The binder covers a patch of β-strands and adjoining loops on CsgF, a bacterial curli assembly and transport component. The patch mixes aliphatic and aromatic side chains with polar and acidic ones. All structures and outcomes described here are model predictions rather than experimental results.

Target sequence: MSTDTSLGTTKNPYPVTLTAGFDGNNQPYFLYFDPQGKPMSSPLVIPAAKPSYDSIRFTQTGDATQLRLWAAVTHTLDNSSPVPQGDNLLLALGGSVAITVNLGTWRGTVLIFVQLDAAGNVVKLVPTPDPTTENDG

Starting binder, a 72-residue miniprotein: LSPEDLKNIDVDLQNRTWKDKNGKDRDFYLVAVLAKDKDGEVQQSAYFVPASEKTPEEIVLDAKIRMYYRIQ

This is the structural model for those sequences.
């Protein structure tokens, strides 16, 4: 379990869902959706709201038998904090992981899936190709 | 630690670049590590390392050492 949430809270997360699978060329793909089910692409922008969002929550939906959301790895990319060294690994719980993105900041964010074989064994770590997450609110 | 101690720890590096708030490119390596512990259970980790701070060779070695002590 990650204990490095010292950069802020996740009390008011912007909820994003995603699905993962393999395309016709056996390459992993990841699709992101806002709370209304509208497709999103990088950068994932947390919208203005009252009260303001302090974080983004990723929840895997759909088939999780081949690719299962395991974790998120983040860095702070704004001027308010130095780029951290070492692990900012946040483990998913129940297919869901939340990442603090303070108002007016953004983060380099990669979700990490485990690829499973037919027996359910982890055979590979599969990071997402993007997203940068911004809190413009 | 010897090379033999570390040989079965798999490290994958990916270079990633993001723009910061001021539009400046920031380079990172995403480090993904897999190994089996003494009971045959898969252990995994992942993290970012800023590219300006360590060479790829240093990053791989550090990743293997960290995982080695984790799987003891």
């Amino acid at each position: 379990m990650s204990t490095d949430t010292s950069l802020g809270t996740t009390k008011n997360p912007y909820p994003v869902t995603l699905t993962a699978g393999f395309d016709g060329n056996n390459q992993p793909y990841f699709l992101y959706f806002d709370p209304q089910g509208k497709p999103m692409s990088s950068p994932l922008v947390i919208p203005a709201a009252k009260p303001s969002y302090d974080s983004i929550r990723f929840t895997q939906t759909g088939d999780a038998t081949q690719l299962r959301l395991w974790a998120a790895v983040t860095h702070t990319l704004d001027n308010s904090s130095p780029v951290p060294q070492g692990d900012n690994l946040l483990l998913a719980l129940g297919g869901s992981v939340a990442i603090t993105v303070n108002l007016g900041t953004w983060r380099g964010t990669v979700l990490i899936f485990v690829q499973l074989d037919a027996a359910g064994n982890v055979v590979k770590l599969v990071p997402t190709p993007d997203p940068t997450t911004e809190n413009d609110g | 630690l010897s090379p033999e101690d570390l040989k079965n720890i798999d490290v994958d590096l990916q270079n990633r670049t993001w723009k910061d708030k001021n539009g400046k490119d920031r380079d990172f390596y995403l480090v993904a590590v897999l190994a089996k512990d003494k009971d045959g259970e898969v252990q995994q980790s992942a993290y970012f390392v800023p590219a300006s701070e360590k060479t790829p060779e240093e990053i791989v070695l550090d990743a293997k050492i960290r995982m080695y002590y984790r799987i003891q």

The starting binder meets this surface mainly through three strands. The first carries R16 and W18, the second F28, L30, A32 and L34, and the third V42, Q44, A46, Y47, F48 and P50. A loop contributes K21, and the second helix contributes R66. Each candidate mutates the best binder so far, called the reference, and is compared with it.

## Candidate 1: K21→N, E53→S

K21→N with E53→S is expected to leave binding about as it is. Both are loop positions. K21 rests against target W106 and hydrogen-bonds to the backbone of target G104, whereas the shorter asparagine meets target D78 instead. Position 53 makes no lasting contact in either form. The lysine's interactions therefore appear replaceable, and the starting design remains the reference.

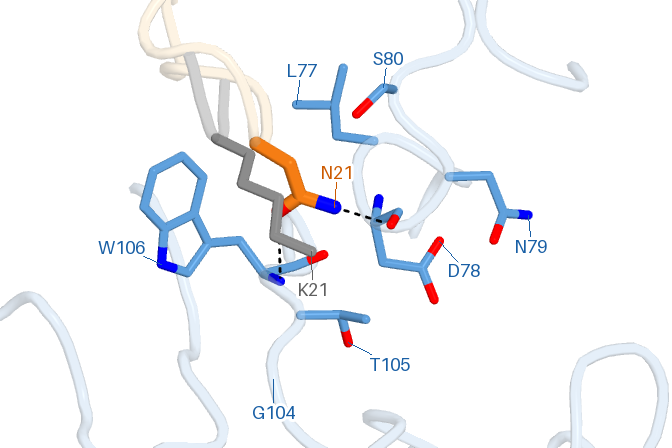
K21→N near target D78, G104 and W106, with the old side chain in gray, the new one in orange and target residues in blue. Only one of the repeated predictions is pictured each time, with dashes for its possible hydrogen bonds; the description keeps to bonds found in a majority of the models.

## Candidate 2: R16→I

The predicted outcome of R16→I is a complex of essentially unchanged stability. Arginine, in the first strand, hydrogen-bonds to the backbone of target T128. The isoleucine side chain cannot do so and only grazes target V110, while binder W18 loses its hold on target T132. These losses seem affordable, but the mutation brings no gain and is not kept.

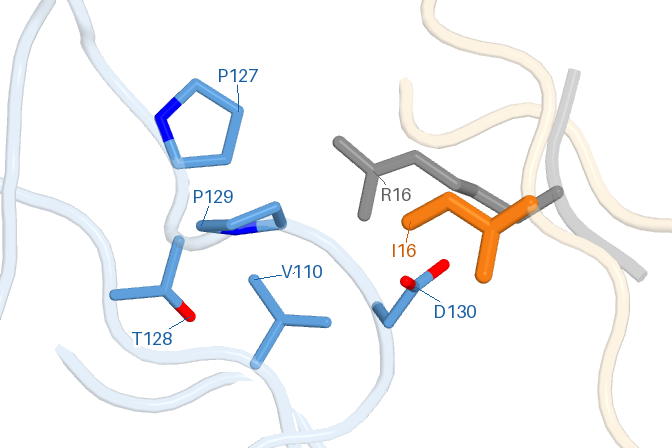
R16→I beside target V110 and T128.

## Candidate 3: F48→H

With F48→H in place, predicted binding is weaker than for the reference. The third-strand phenylalanine lies against target V73, T74, H75 and V110, and histidine retains only V73 and H75. Binder R66 also trades its salt bridge with target D87 for a hydrogen bond to target Q85. A smaller, more polar ring probably suits this largely nonpolar site less well, and F48 stays.

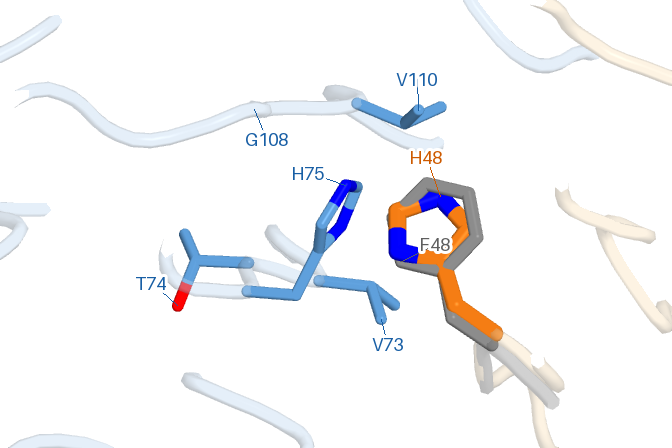
F48→H among target V73, T74, H75 and V110.

## Candidate 4: A32→R, Q44→N

A32→R with Q44→N is expected to weaken binding greatly, and the model cannot place the binder reliably. In the reference, A32 in the second strand touches target L125, and Q44 in the third touches target W70 and L125. Burying a long, charged arginine among hydrophobic residues is a plausible cause, although the two mutations are not separated. Both are discarded.

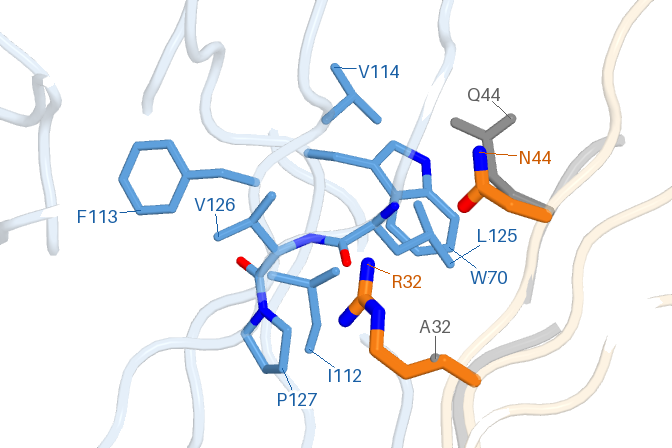
A32→R and Q44→N, laid onto the earlier design's pose, near target W70, I112 and L125.

## Candidate 5: Y47→I

For Y47→I, the computed outcome is a destabilized complex. Both side chains contact target D87 from the third strand, but with isoleucine, binder L30 loses target I112 and binder L34 loses target K124. Tyrosine may help seat the sheet as a whole, though the local contacts do not explain the decline. Y47 is retained.

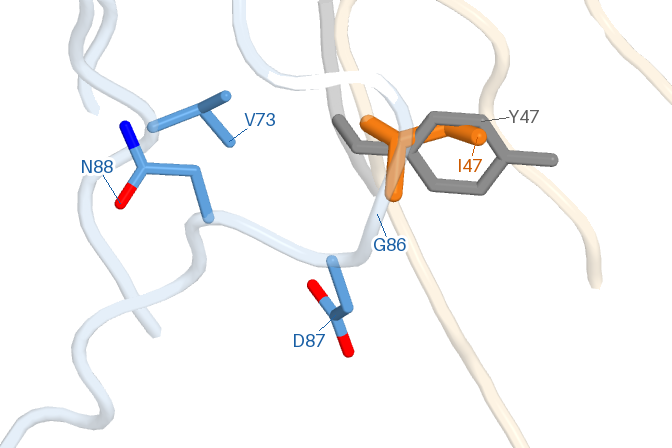
Y47→I beside target G86, D87 and N88.

## Candidate 6: Q44→M, A46→I, F48→M

With Q44→M, A46→I and F48→M in the third strand, modelled binding is about the same as for the reference. M44 adds target V114 to its contacts, and I46 reaches target L89 as well as I112. M48 keeps target V73 and gains V83, but gives up T74, H75 and V110. Hydrophobic gains may offset the loss of the aromatic ring, and the reference is unchanged.

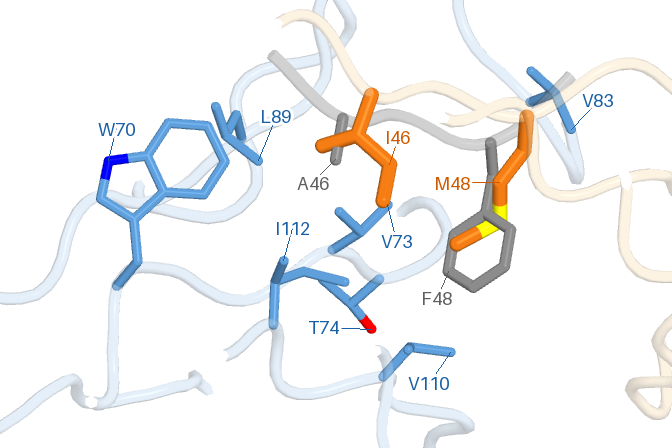
A46→I and F48→M near target V73, V83, L89 and I112.

## Candidate 7: Q14→V, R16→P, K19→R

Together, Q14→V, R16→P and K19→R are expected to weaken binding severely, leaving no dependable bound arrangement. In the reference, Q14 brushes target P127, R16 bonds to the target T128 backbone, and K19 skims target L77 and W106. Proline lacks a backbone NH and could disrupt the first strand, but its effect is not isolated. None of these is kept.

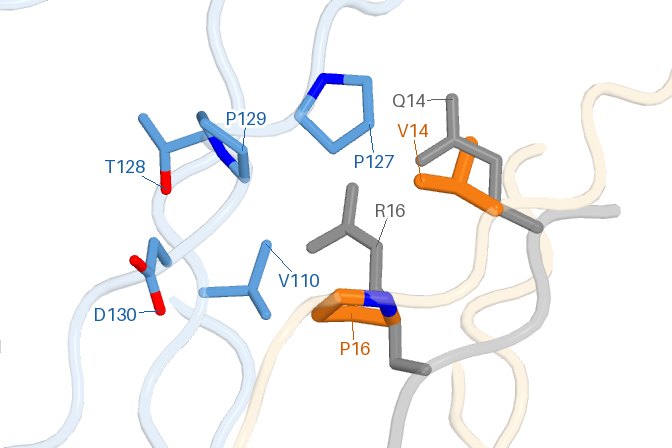
Q14→V and R16→P near target P127, T128 and D130.

## Candidate 8: W18→E

The predicted outcome of W18→E is a strongly destabilized complex whose geometry becomes uncertain. The first-strand tryptophan spreads across target L77, G108, V110 and T132, and hydrogen-bonds to T132. That bond disappears harmlessly in candidates 1 and 2, so the damage more likely comes from replacing a broad nonpolar ring with a charge. W18 stays.

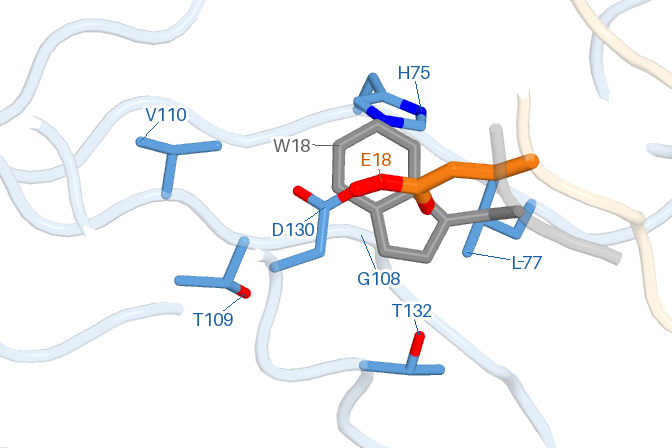
W18→E among target L77, G108, V110 and T132.

## Candidate 9: R16→L

With R16→L in place, computed binding is weaker than for the reference. Leucine forfeits the hydrogen bond to target T128 and only brushes target V110, while binder W18 parts from target T132. Isoleucine causes the same changes without a penalty, so the contacts do not account for the difference. The mutation is dropped.

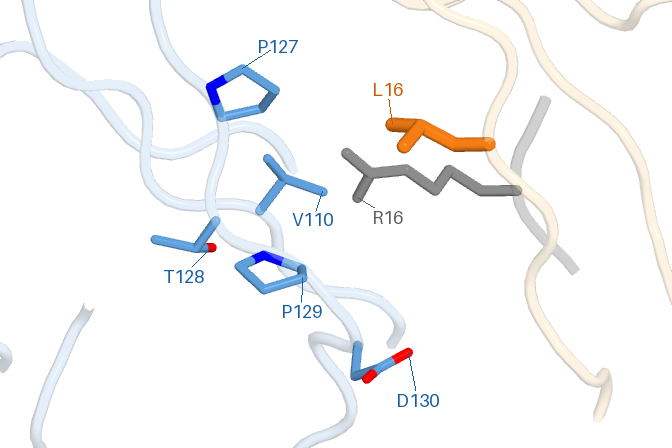
R16→L beside target V110 and T128.

## Candidate 10: N22→K, R26→E, L34→K

N22→K, R26→E and L34→K are together expected to weaken binding sharply, and no credible docking emerges. Only L34, in the second strand, engages the target consistently in the reference, at K124 and L125. A lysine there would put positive charge beside the target's own lysine, which may be unfavorable, but the other charge changes could also contribute. The reference stands.

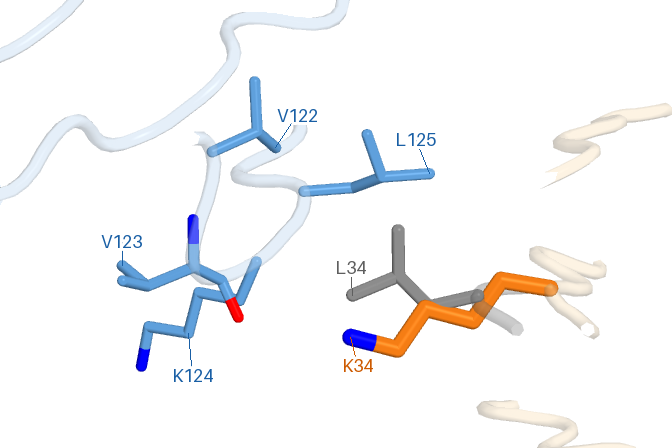
L34→K beside target V122, V123, K124 and L125.

## Candidate 11: D20→E, V49→I

The modelled outcome of D20→E with V49→I is little change in stability. In the first strand, D20 lightly touches target L77 and W106, and the longer glutamate also grazes target N79. Position 49 stays out of regular contact either way. These conservative mutations seem to add little useful surface, and neither is carried forward.

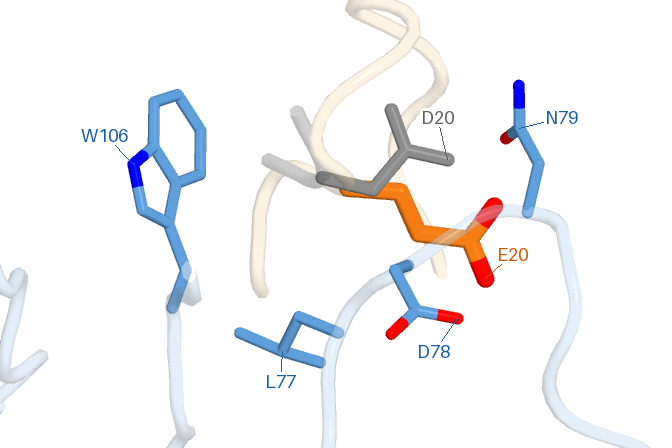
D20→E near target L77, N79 and W106.

## Candidate 12: K19→I, A46→L

With K19→I and A46→L in place, predicted binding is far weaker, and the binder's position is unresolved. In the reference, K19 only skims target L77 and W106, while A46 sits against target I112. Position 46 accepts isoleucine in candidate 6, alongside other mutations, so size alone is an incomplete explanation. Leucine's shape or the change at position 19 could be responsible, and both mutations are dropped.

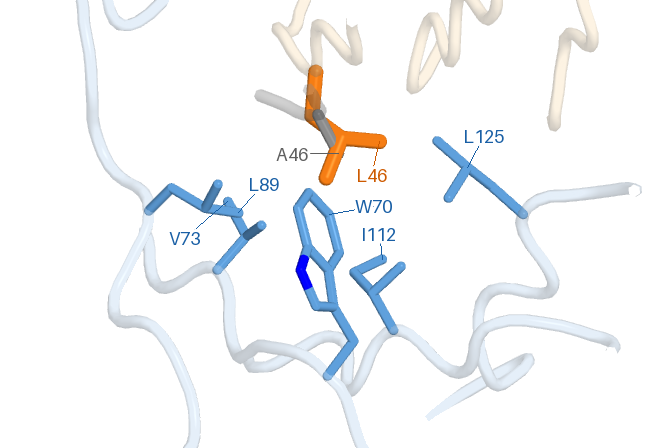
A46→L among target W70, V73, L89 and I112.

## Candidate 13: A32→M, V42→F

A32→M with V42→F is expected to improve binding. Methionine keeps alanine's contact with target L125 and extends to target P127, while phenylalanine, like valine, rests on target V122. Binder L34 loses target K124 and L125, and binder A46 loses target I112. Larger nonpolar side chains probably cover this hydrophobic area better, though neither mutation can be credited alone. This candidate becomes the reference.

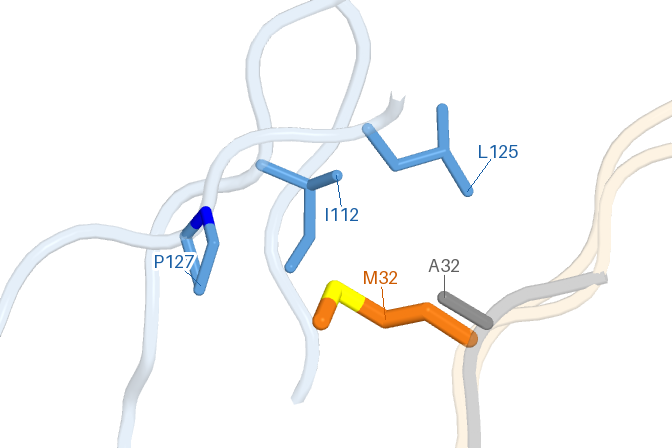
A32→M beside target I112, L125 and P127.

## Candidate 14: P50→W

The predicted outcome of P50→W is a stabilized complex. In the current reference, this third-strand proline has no persistent target contact, whereas tryptophan lies against target H75. Nearby, binder F28 gives up H75, and F48 gives up target T74 and V110. Elsewhere, binder R16, L30 and A46 gain target P127, V73 and W70, respectively. The large ring plausibly covers underused surface, and W50 joins the reference.

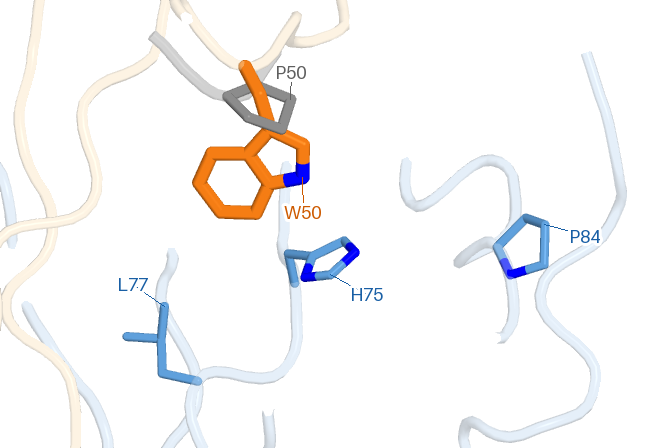
P50→W near target H75, L77 and P84.

## Candidate 15: R26→Y, Q44→G, A51→K

With R26→Y, Q44→G and A51→K in place, modelled binding is stronger than for the reference. In the second strand, tyrosine meets target L77 and P82, where arginine has no regular partner. Glycine loses glutamine's contact with target L125 and only grazes target W70, but binder F42 now reaches W70 and target V114, perhaps using the vacated space. Loop position 51 remains unengaged.

Binder L34 regains target K124, while the contacts that R16, L30 and A46 gain in candidate 14 lapse. The individual contributions are unknown, and all three mutations are carried forward.

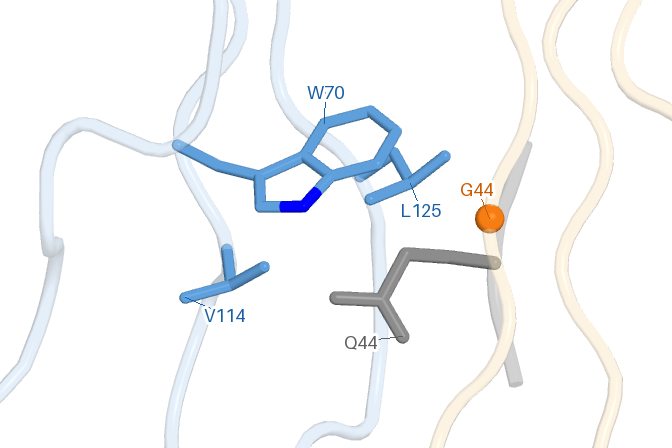
Q44→G near target W70, V114 and L125.

## Candidate 16: R16→S, R66→K

R16→S with R66→K is expected to leave binding roughly as it is. In this reference, R16 bonds to the target T128 backbone and forms a salt bridge with target D130, while R66 pairs with target D87. Neither replacement holds a lasting contact, although binder W18 gains target W106. These polar links appear to contribute little net stability, and the reference is retained.

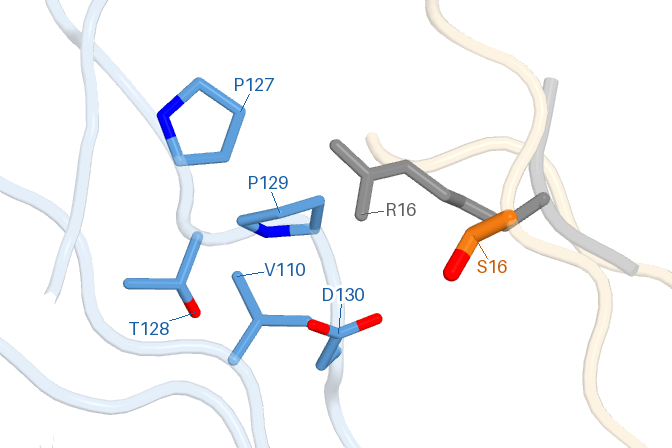
R16→S near target T128 and D130.

## Candidate 17: V33→F

For V33→F, the computed outcome is a greatly destabilized complex. Both second-strand side chains make only glancing contact with target L125. Binder K21 loses target W106, but binder L34 gains target V122 and L125, and W50 gains target L77. These shifts do not explain so large a decline; the bulky ring may instead strain the binder's own fold. V33 stays.

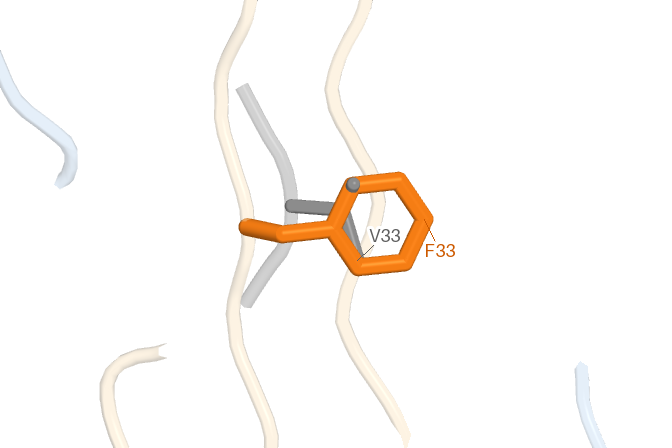
V33→F, with no target residue close enough to be drawn.

## The resulting design

Candidate 15 is the best design overall. It carries R26→Y, A32→M, V42→F, Q44→G, P50→W and A51→K, and is predicted to bind far better than the starting design, with a confidently modelled interface.

Final sequence: LSPEDLKNIDVDLQNRTWKDKNGKDYDFYLVMVLAKDKDGEFQGSAYFVWKSEKTPEEIVLDAKIRMYYRIQ

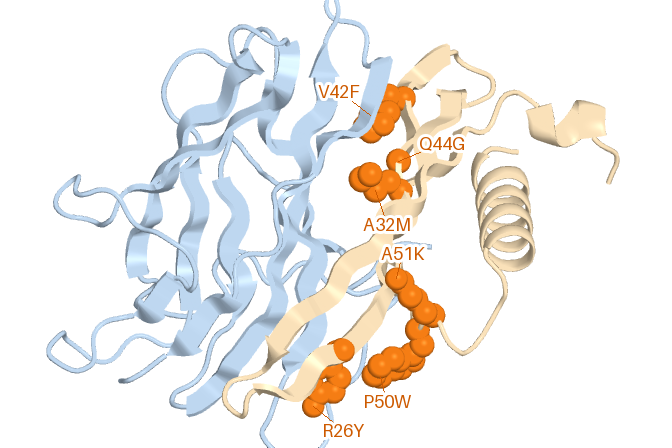
The whole final complex, with the target in pale blue, the binder in pale orange and side chains that differ from the start as orange spheres.

The predictions favor broad nonpolar coverage of this target. One region calls for aromatic rings: binder W18 over target H75, L77 and G108, and binder F48 over target V73, T74, H75 and V110. Binder Y26 and W50 extend that coverage to target P82 and P84, and Y47 is preferred to isoleucine beside target G86.

The other region favors well-fitted hydrophobic side chains. Binder M32 lies against target I112, L125 and P127, and binder F42 against target W70, V114, V122 and L125, with glycine at position 44 apparently leaving room. Binder L30 and L34 flank them. Polar links from binder positions 16, 21 and 66 appear more negotiable, although the replacement can matter.

The predictions argue against charge at position 18, histidine at 48, leucine at 16 and phenylalanine at 33. With less certainty, because they occur only alongside other mutations, they also disfavor positive charge at 32 or 34, proline at 16, and leucine at 46 paired with isoleucine at 19.